Q: Which surface of the target does the binder cover?

A: A mostly helical face of the two-component response regulator YesN from Paenibacillus sp. JCM 10914, with exposed hydrophobic side chains among polar and charged ones. The structures and binding changes described here are computational predictions, not observations.

Q: The target's sequence is: MLKSSVIKVDSEQGSGQRAIDLAKQYMQENYHKELSLDQISSMVYLNSVYFSQLFKQRIGVGFKEYLIHLRIDRALQLLKETDMKIAEISNVIGYDDVRHFSQIFRKKYGVTPSEYRAKI

The starting minibinder, 91 residues long, is: NEEEEEIGKAFFEAFSPTPLGQLFASYFEAGPEGRKAIAEILDKELSKEELKGLLAMIKLMMKNFKEDGYDELKEKIKLLEELEKYIKENM

A model of the two together, with the target as the first chain:
């Protein structure tokens, strides 16, 4: 296995990290949109199976959990800084179904978004 | 266990950029005949020690995909289970 067929082993370890860095940046800028594993892996020219495993190894959490983290972080800001309705926050951060958003939020924080806002 | 998971992580990093690692990646897009052929090539071309590394990698991938819970990965878990079985039976 040589340079042209492998794209250089040391480069490929750096290339793998570059792919993860690009995926993270894209997700940080676009988490409010519908994002799929296939879309992001294709954008960085990786098989989705490899991308999923690489993402977990380098980031420490899976692709789905990372997306939830980005969205929930934004939701926390909006709960603190605005009077937006819960449904509006849900939509802005990328969840079409406010019940789904509330379930995810409660799973992470033990309380609903409304309950969280009431105590801050 | 944590030691086996670390072996799987290390093997993934070393294996994925190689020609056989790229062949492994194509397993998930192949039909049944292609998957059988790829499994046979991997079994023949990898050493016994490398096959142990591959098994640790496969086990780790299945664990991580199950934890992620992404529907797109459910079929890939089944394909990994089939490959794992093949390799264990033919080592």
């Amino acid at each position: 296995m040589l340079k042209s067929s492998v794209i250089k082993v040391d480069s490929e370890q750096g290339s793998g990290q570059r792919a993860i860095d690009l995926a993270k940046q894209y997700m940080q800028e676009n988490y409010h949109k519908e994002l799929s594993l296939d879309q992001i892996s294709s954008m960085v020219y990786l098989n989705s199976v490899y991308f999923s495993q690489l993402f977990k190894q380098r980031i420490g959490v899976g692709f789905k959990e990372y997306l939830i983290h980005l969205r929930i972080d934004r939701a926390l800001q909006l709960l603190k800084e605005t009077d937006m309705k819960i449904a509006e926050i849900s939509n802005v951060i990328g969840y079409d179904d406010v019940r789904h958003f509330s379930q995810i939020f409660r799973k992470k924080y033990g309380v609903t978004p409304s309950e969280y806002r009431a105590k801050i | 266990n944590e030691e086996e998971e670390e072996i799987g992580k290390a093997f993934f990093e070393a294996f994925s950029p190689t020609p056989l690692g790229q062949l492994f990646a194509s397993y998930f897009e192949a039909g049944p005949e292609g998957r059988k052929a790829i499994a046979e090539i991997l079994d023949k071309e990898l050493s016994k020690e490398e096959l142990k590394g591959l098994l640790a990698m496969i086990k780790l991938m299945m664990k991580n995909f199950k934890e992620d819970g992404y529907d797109e990965l459910k079929e890939k878990i089944k394909l990994l289970e089939e490959l794992e079985k093949y390799i264990k039976e033919n080592m």

How do they meet?

A: Binder F12, F28, M61 and F65 lie against the target helix bearing V49, Y50, Q53 and Q57. Binder Y70 and L73 reach target L37 nearby.

Q: How does the binder edit N64W affect the favourability of binding?

A: It drops sharply in the prediction. N64, in the binder's helix 4, hydrogen-bonds to target Q53 and rests against K56. With tryptophan, no reliable pose emerges; the large ring may not fit this polar spot.

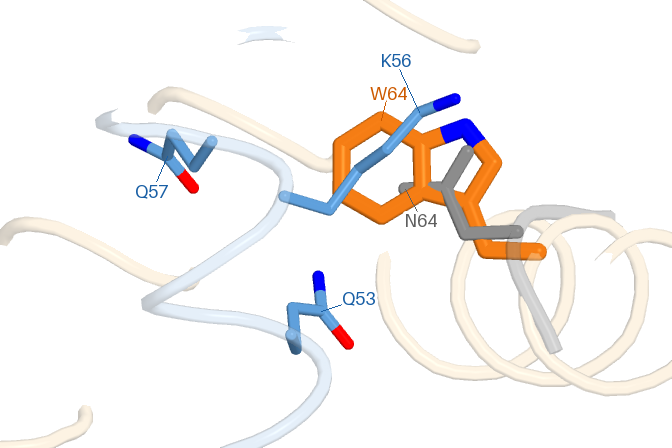
N64W near target Q53, K56 and Q57, with the old side chain gray, the new one orange and target residues blue. These views use one predicted model apiece and draw its polar contacts as dashes; the text follows the consensus of the predictions, so the two can differ.

Q: Rank E13I+N64T against the running best, still the starting design.

A: The running best is predicted to bind far more strongly. E13, in helix 1, hydrogen-bonds to target Q57 and forms a salt bridge with R58. Isoleucine can do neither, and threonine at 64 may fall short of target Q53. The candidate's placement is uncertain, and either edit could be responsible.

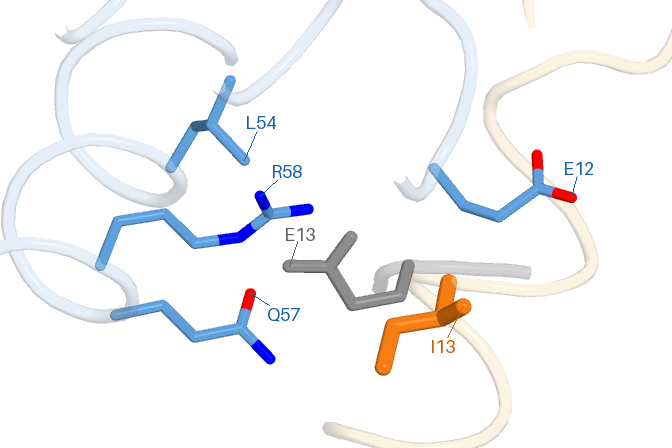
E13I near target E12, L54, Q57 and R58.

Q: Could A25Y cost the binder some grip?

A: No, the predicted grip tightens. A25, in helix 2, touches target N47 and Y50. Tyrosine keeps both, reaches V49 and adds a hydrogen bond from its backbone to N47. The ring plausibly covers hydrophobic surface that alanine leaves open. This becomes the running best.

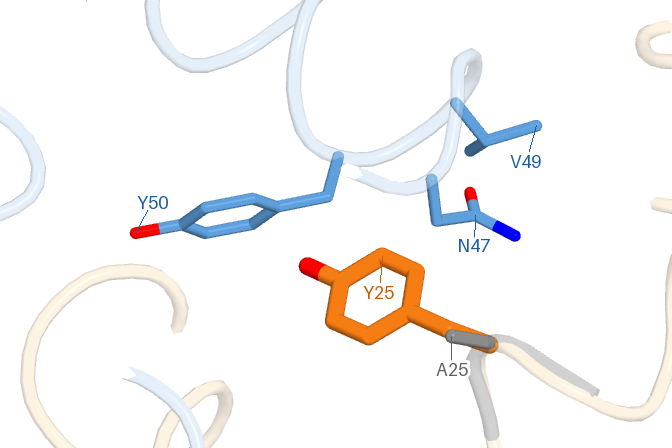
A25Y beside target N47, V49 and Y50.

Q: Is Y25Q+L60G a downgrade?

A: Yes, a large predicted downgrade, with no dependable pose. Glutamine removes the ring lying on target V49 and Y50. L60 only grazes target Q53 and Q57, but glycine could destabilize helix 4, so the causes cannot be separated.

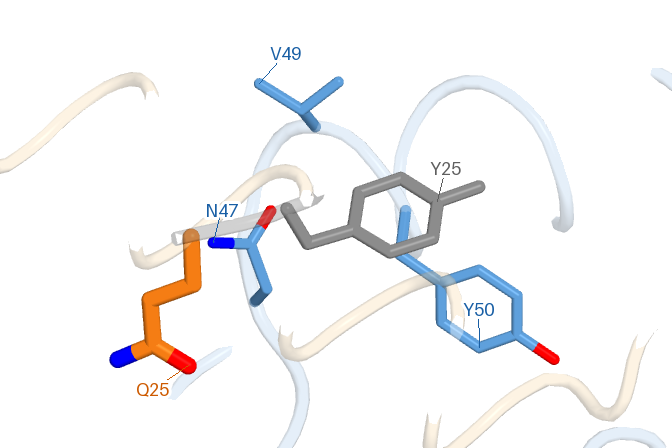
Y25Q beside target N47, V49 and Y50, with the candidate laid onto the earlier design's pose.

Q: What does E50T+E72D do to the favourability of binding?

A: It is essentially unaffected in the model. Binder position 50 makes no lasting contact either way. E72, in helix 5, touches target L37 and hydrogen-bonds to its backbone. The shorter aspartate loses both and remains near the like-charged target D38, suggesting those contacts matter little.

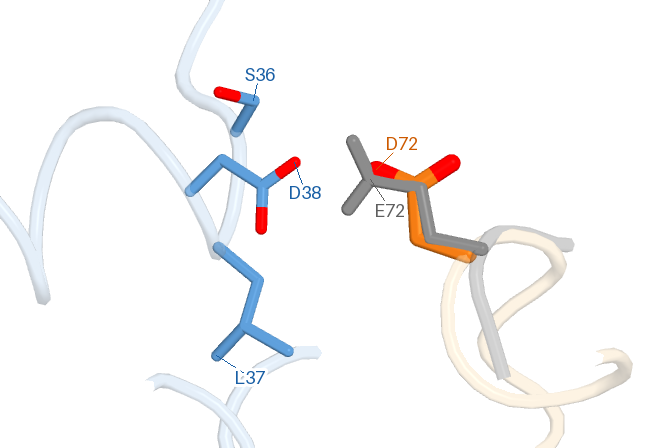
E72D near target S36, L37 and D38.

Q: Which binds more strongly, E29D or the running best?

A: Neither; their predictions look equivalent. Both acids, in helix 2, merely brush target N47, so shortening the side chain changes little.

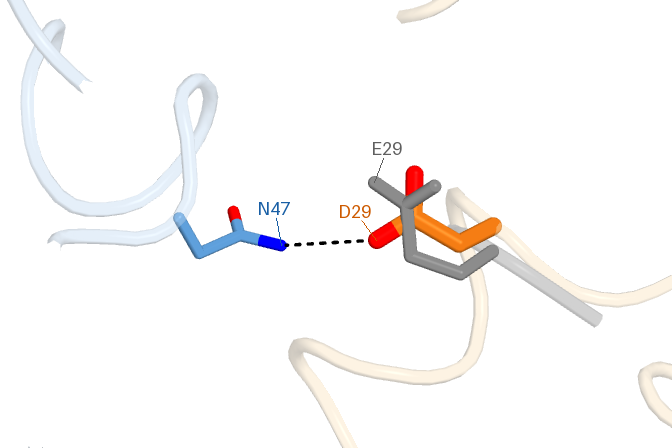
E29D near target N47.

Q: Could E13D+E72L loosen the grip?

A: No, the predicted grip stays as before. Aspartate 13 preserves the hydrogen bond to target Q57 and the salt bridge with R58. Leucine 72 removes an acid near target D38 but loses the bond to L37's backbone and makes only glancing contact. The pair is not carried forward.

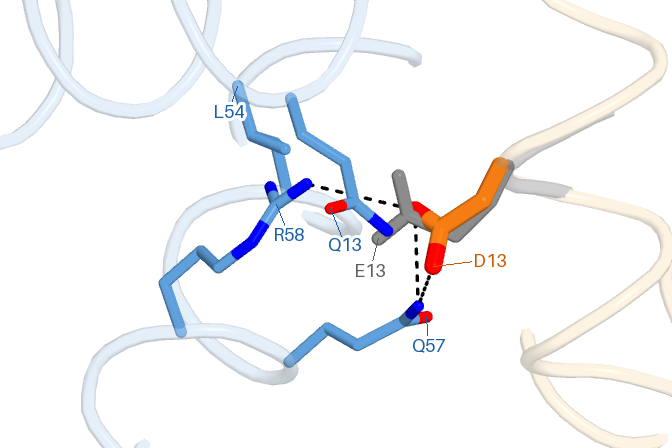
E13D near target Q13, L54, Q57 and R58.

Q: Should S26A+K59R count as a downgrade?

A: No, it is predicted to be a lateral move. Neither position, in helices 2 and 4, engages the target steadily before or after. Contacts appear elsewhere, including binder Y25 with target V9, without evident benefit.

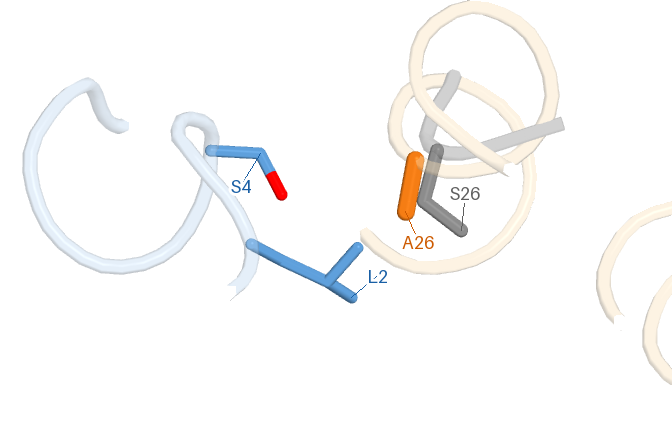
S26A near target L2 and S4.

Q: How does binding respond to E29P+K76L?

A: Its predicted favourability goes down. Proline still skims target N47, and leucine in helix 5 touches V49 as lysine does. Binder D68 trades target G62 and K64 for a salt bridge with K56. The contacts offer no clear explanation, though proline may strain helix 2.

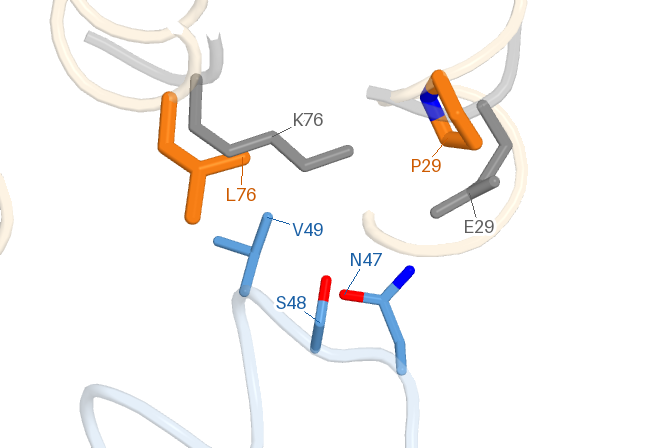
K76L and E29P near target N47, S48 and V49.

Q: How does P19E+Y25F rank against the running best?

A: The running best is predicted to bind more strongly. Position 19, in helix 2, stays off the interface. The pose shifts, and phenylalanine 25 loses tyrosine's hold on target V49 and Y50, only grazing N47. Binder D68 also leaves target G62 and K64. Either edit might drive the shift.

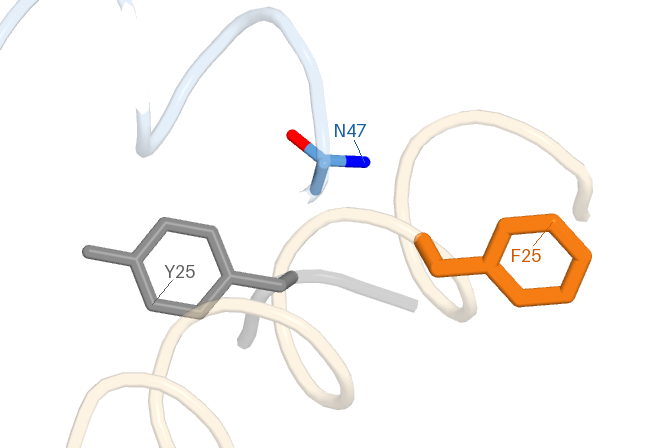
Y25F near target N47, with the old binder laid onto the new pose.

Q: Could E13V cost some grip?

A: Yes, the modelled grip loosens. Valine scarcely reaches target Q57, and both the hydrogen bond and the salt bridge with R58 disappear. Since aspartate preserves them, an acidic group seems to matter more than length.

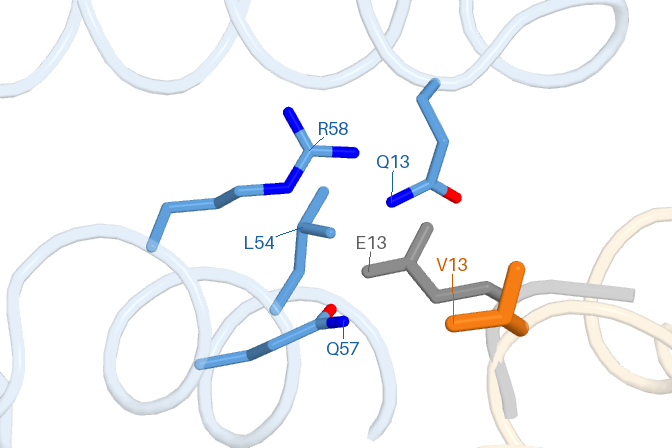
E13V near target Q13, L54, Q57 and R58.

Q: Would E29D+K76D be a downgrade?

A: No, a predicted upgrade, and the new running best. Position 29 still brushes target N47 and position 76 still touches V49. E29D alone is neutral, which points toward K76D, although its contacts do not show why. Binder Y70 gains a hydrogen bond to target F63's backbone. Binder D68 again switches to target K56, but that also happens with E29P+K76L, so it is a poor explanation.

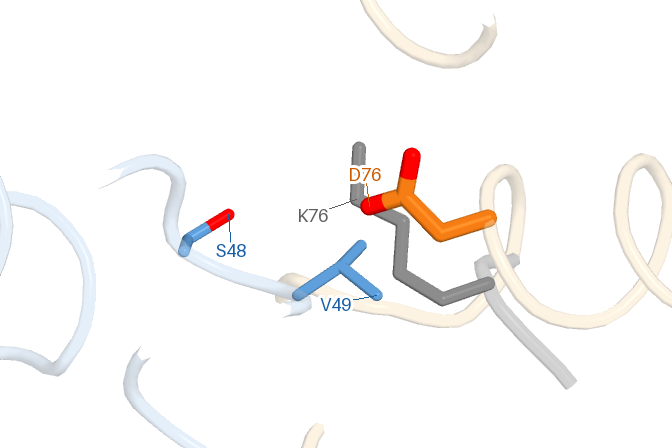
K76D beside target S48 and V49.

Q: What happens to the favourability of binding with Y25F+E72H?

A: It falls in the prediction. Phenylalanine keeps target V49 and Y50 but loses N47, including the hydrogen bond. Histidine 72 still touches target L37 but gives up its backbone bond and the D38 contact. Both candidates with F25 fare worse, suggesting tyrosine suits this site, though neither isolates the edit.

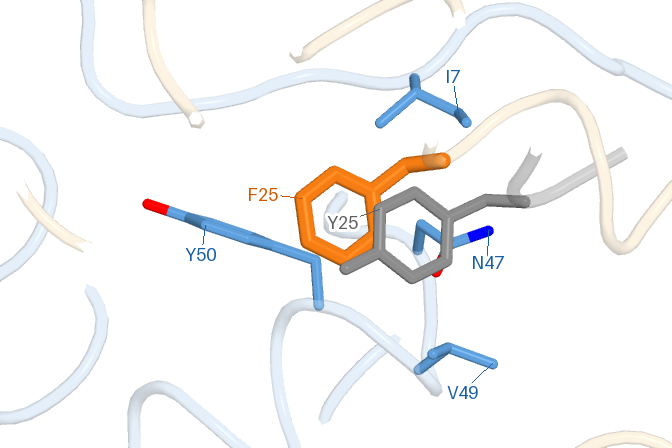
Y25F near target I7, N47, V49 and Y50.

Q: Rank S16Q+D76W against the running best.

A: The running best has the stronger predicted binding. Glutamine 16, in helix 1, touches target Y50 as serine does. Tryptophan 76 spreads beyond target V49 to L37, S48 and S52. However, binder E13 loses its salt bridge with target R58, and binder N64 its bond to Q53. The added bulk may unseat these polar contacts.

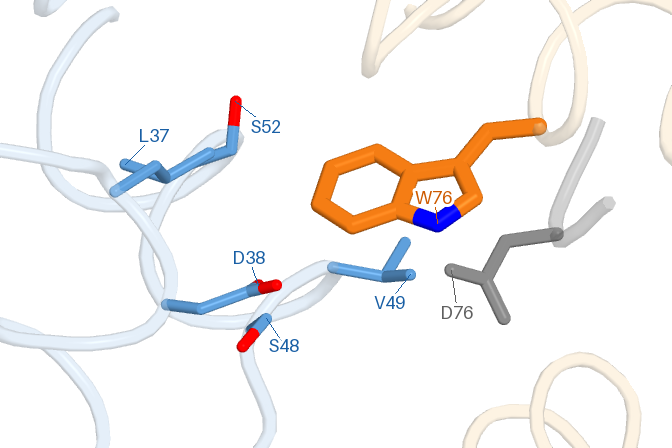
D76W near target L37, D38, S48, V49 and S52.

Q: Could S26K+E40K weaken the grip?

A: No, the computed grip is about the same. These positions, in helices 2 and 3, have no sustained target contact before or after, so the added positive charge apparently matters little.

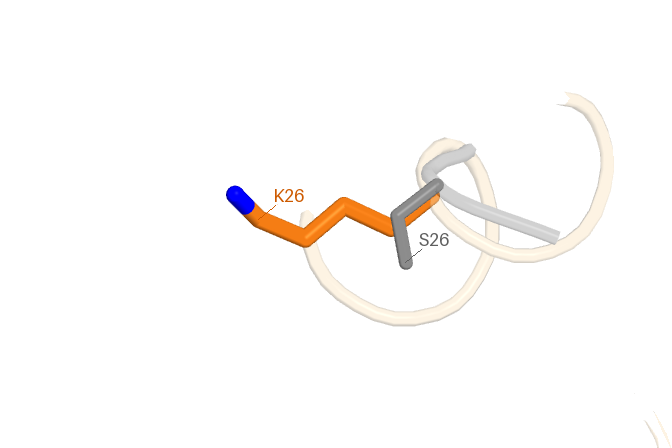
S26K, with no target residue close enough to be drawn.

Q: Is Y70N+L79K a downgrade?

A: No, it is a predicted upgrade and becomes the running best. Y70, in the loop before helix 5, lies against target L37, F63 and K64 and bonds to F63's backbone. Asparagine keeps only K64, while binder D68 leaves target K56 and regains G62 and K64, including a bond to the latter's backbone. The smaller residue may let the loop settle, but L79K could contribute despite making no steady contact from helix 5.

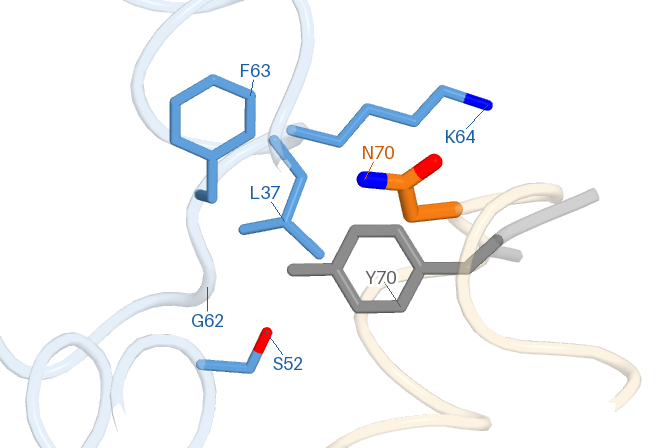
Y70N near target L37, S52, G62, F63 and K64.

Q: How is the favourability of binding affected by D29Q+M61K?

A: It falls steeply in the prediction, leaving no trustworthy pose. D29 only skims target K3 and N47, whereas M61, in helix 4, rests on Q53. Burying a lysine charge there is a plausible cause, though the edit is not isolated.

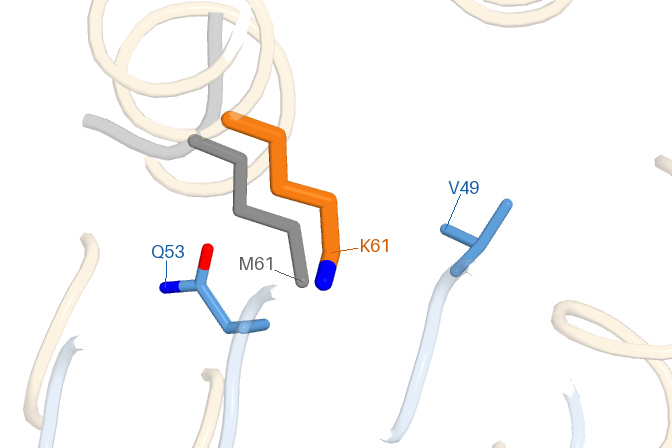
M61K near target V49 and Q53.

Q: Which design is best overall?

A: The one carrying A25Y+E29D+Y70N+K76D+L79K. It is predicted to bind far better than the start, with a confidently modelled interface.

Its sequence is: NEEEEEIGKAFFEAFSPTPLGQLFYSYFDAGPEGRKAIAEILDKELSKEELKGLLAMIKLMMKNFKEDGNDELKEDIKKLEELEKYIKENM

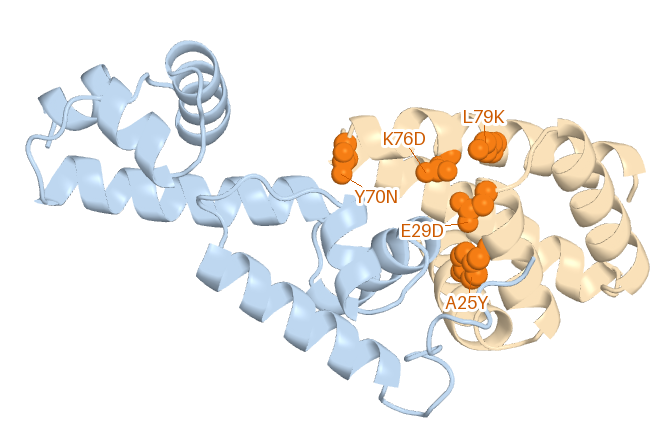
The final complex, with the target pale blue, the binder pale orange and side chains differing from the start as orange spheres.

Q: What does this target want from a binder?

A: The predictions favor aromatic cover over target V49, Y50 and their neighbours, especially tyrosine at binder position 25. Binder F12, F28 and F65 supply more, and L73 covers target L37, though these are never varied. The predictions also favor an acid at binder 13 for target Q57 and R58, and keeping binder N64 and M61 against target Q53. Aspartate at binder 76 and asparagine at 70 accompany gains, each alongside another edit, with binder D68 bonding to the backbone of target K64 and E65.

They argue against hydrophobic residues at binder 13 and tryptophan at 64. With less certainty, they disfavor leucine or tryptophan at 76, lysine at 61, and proline or glycine within the contacting helices. A larger contact area does not reliably improve predicted binding, particularly when polar contacts are lost with it.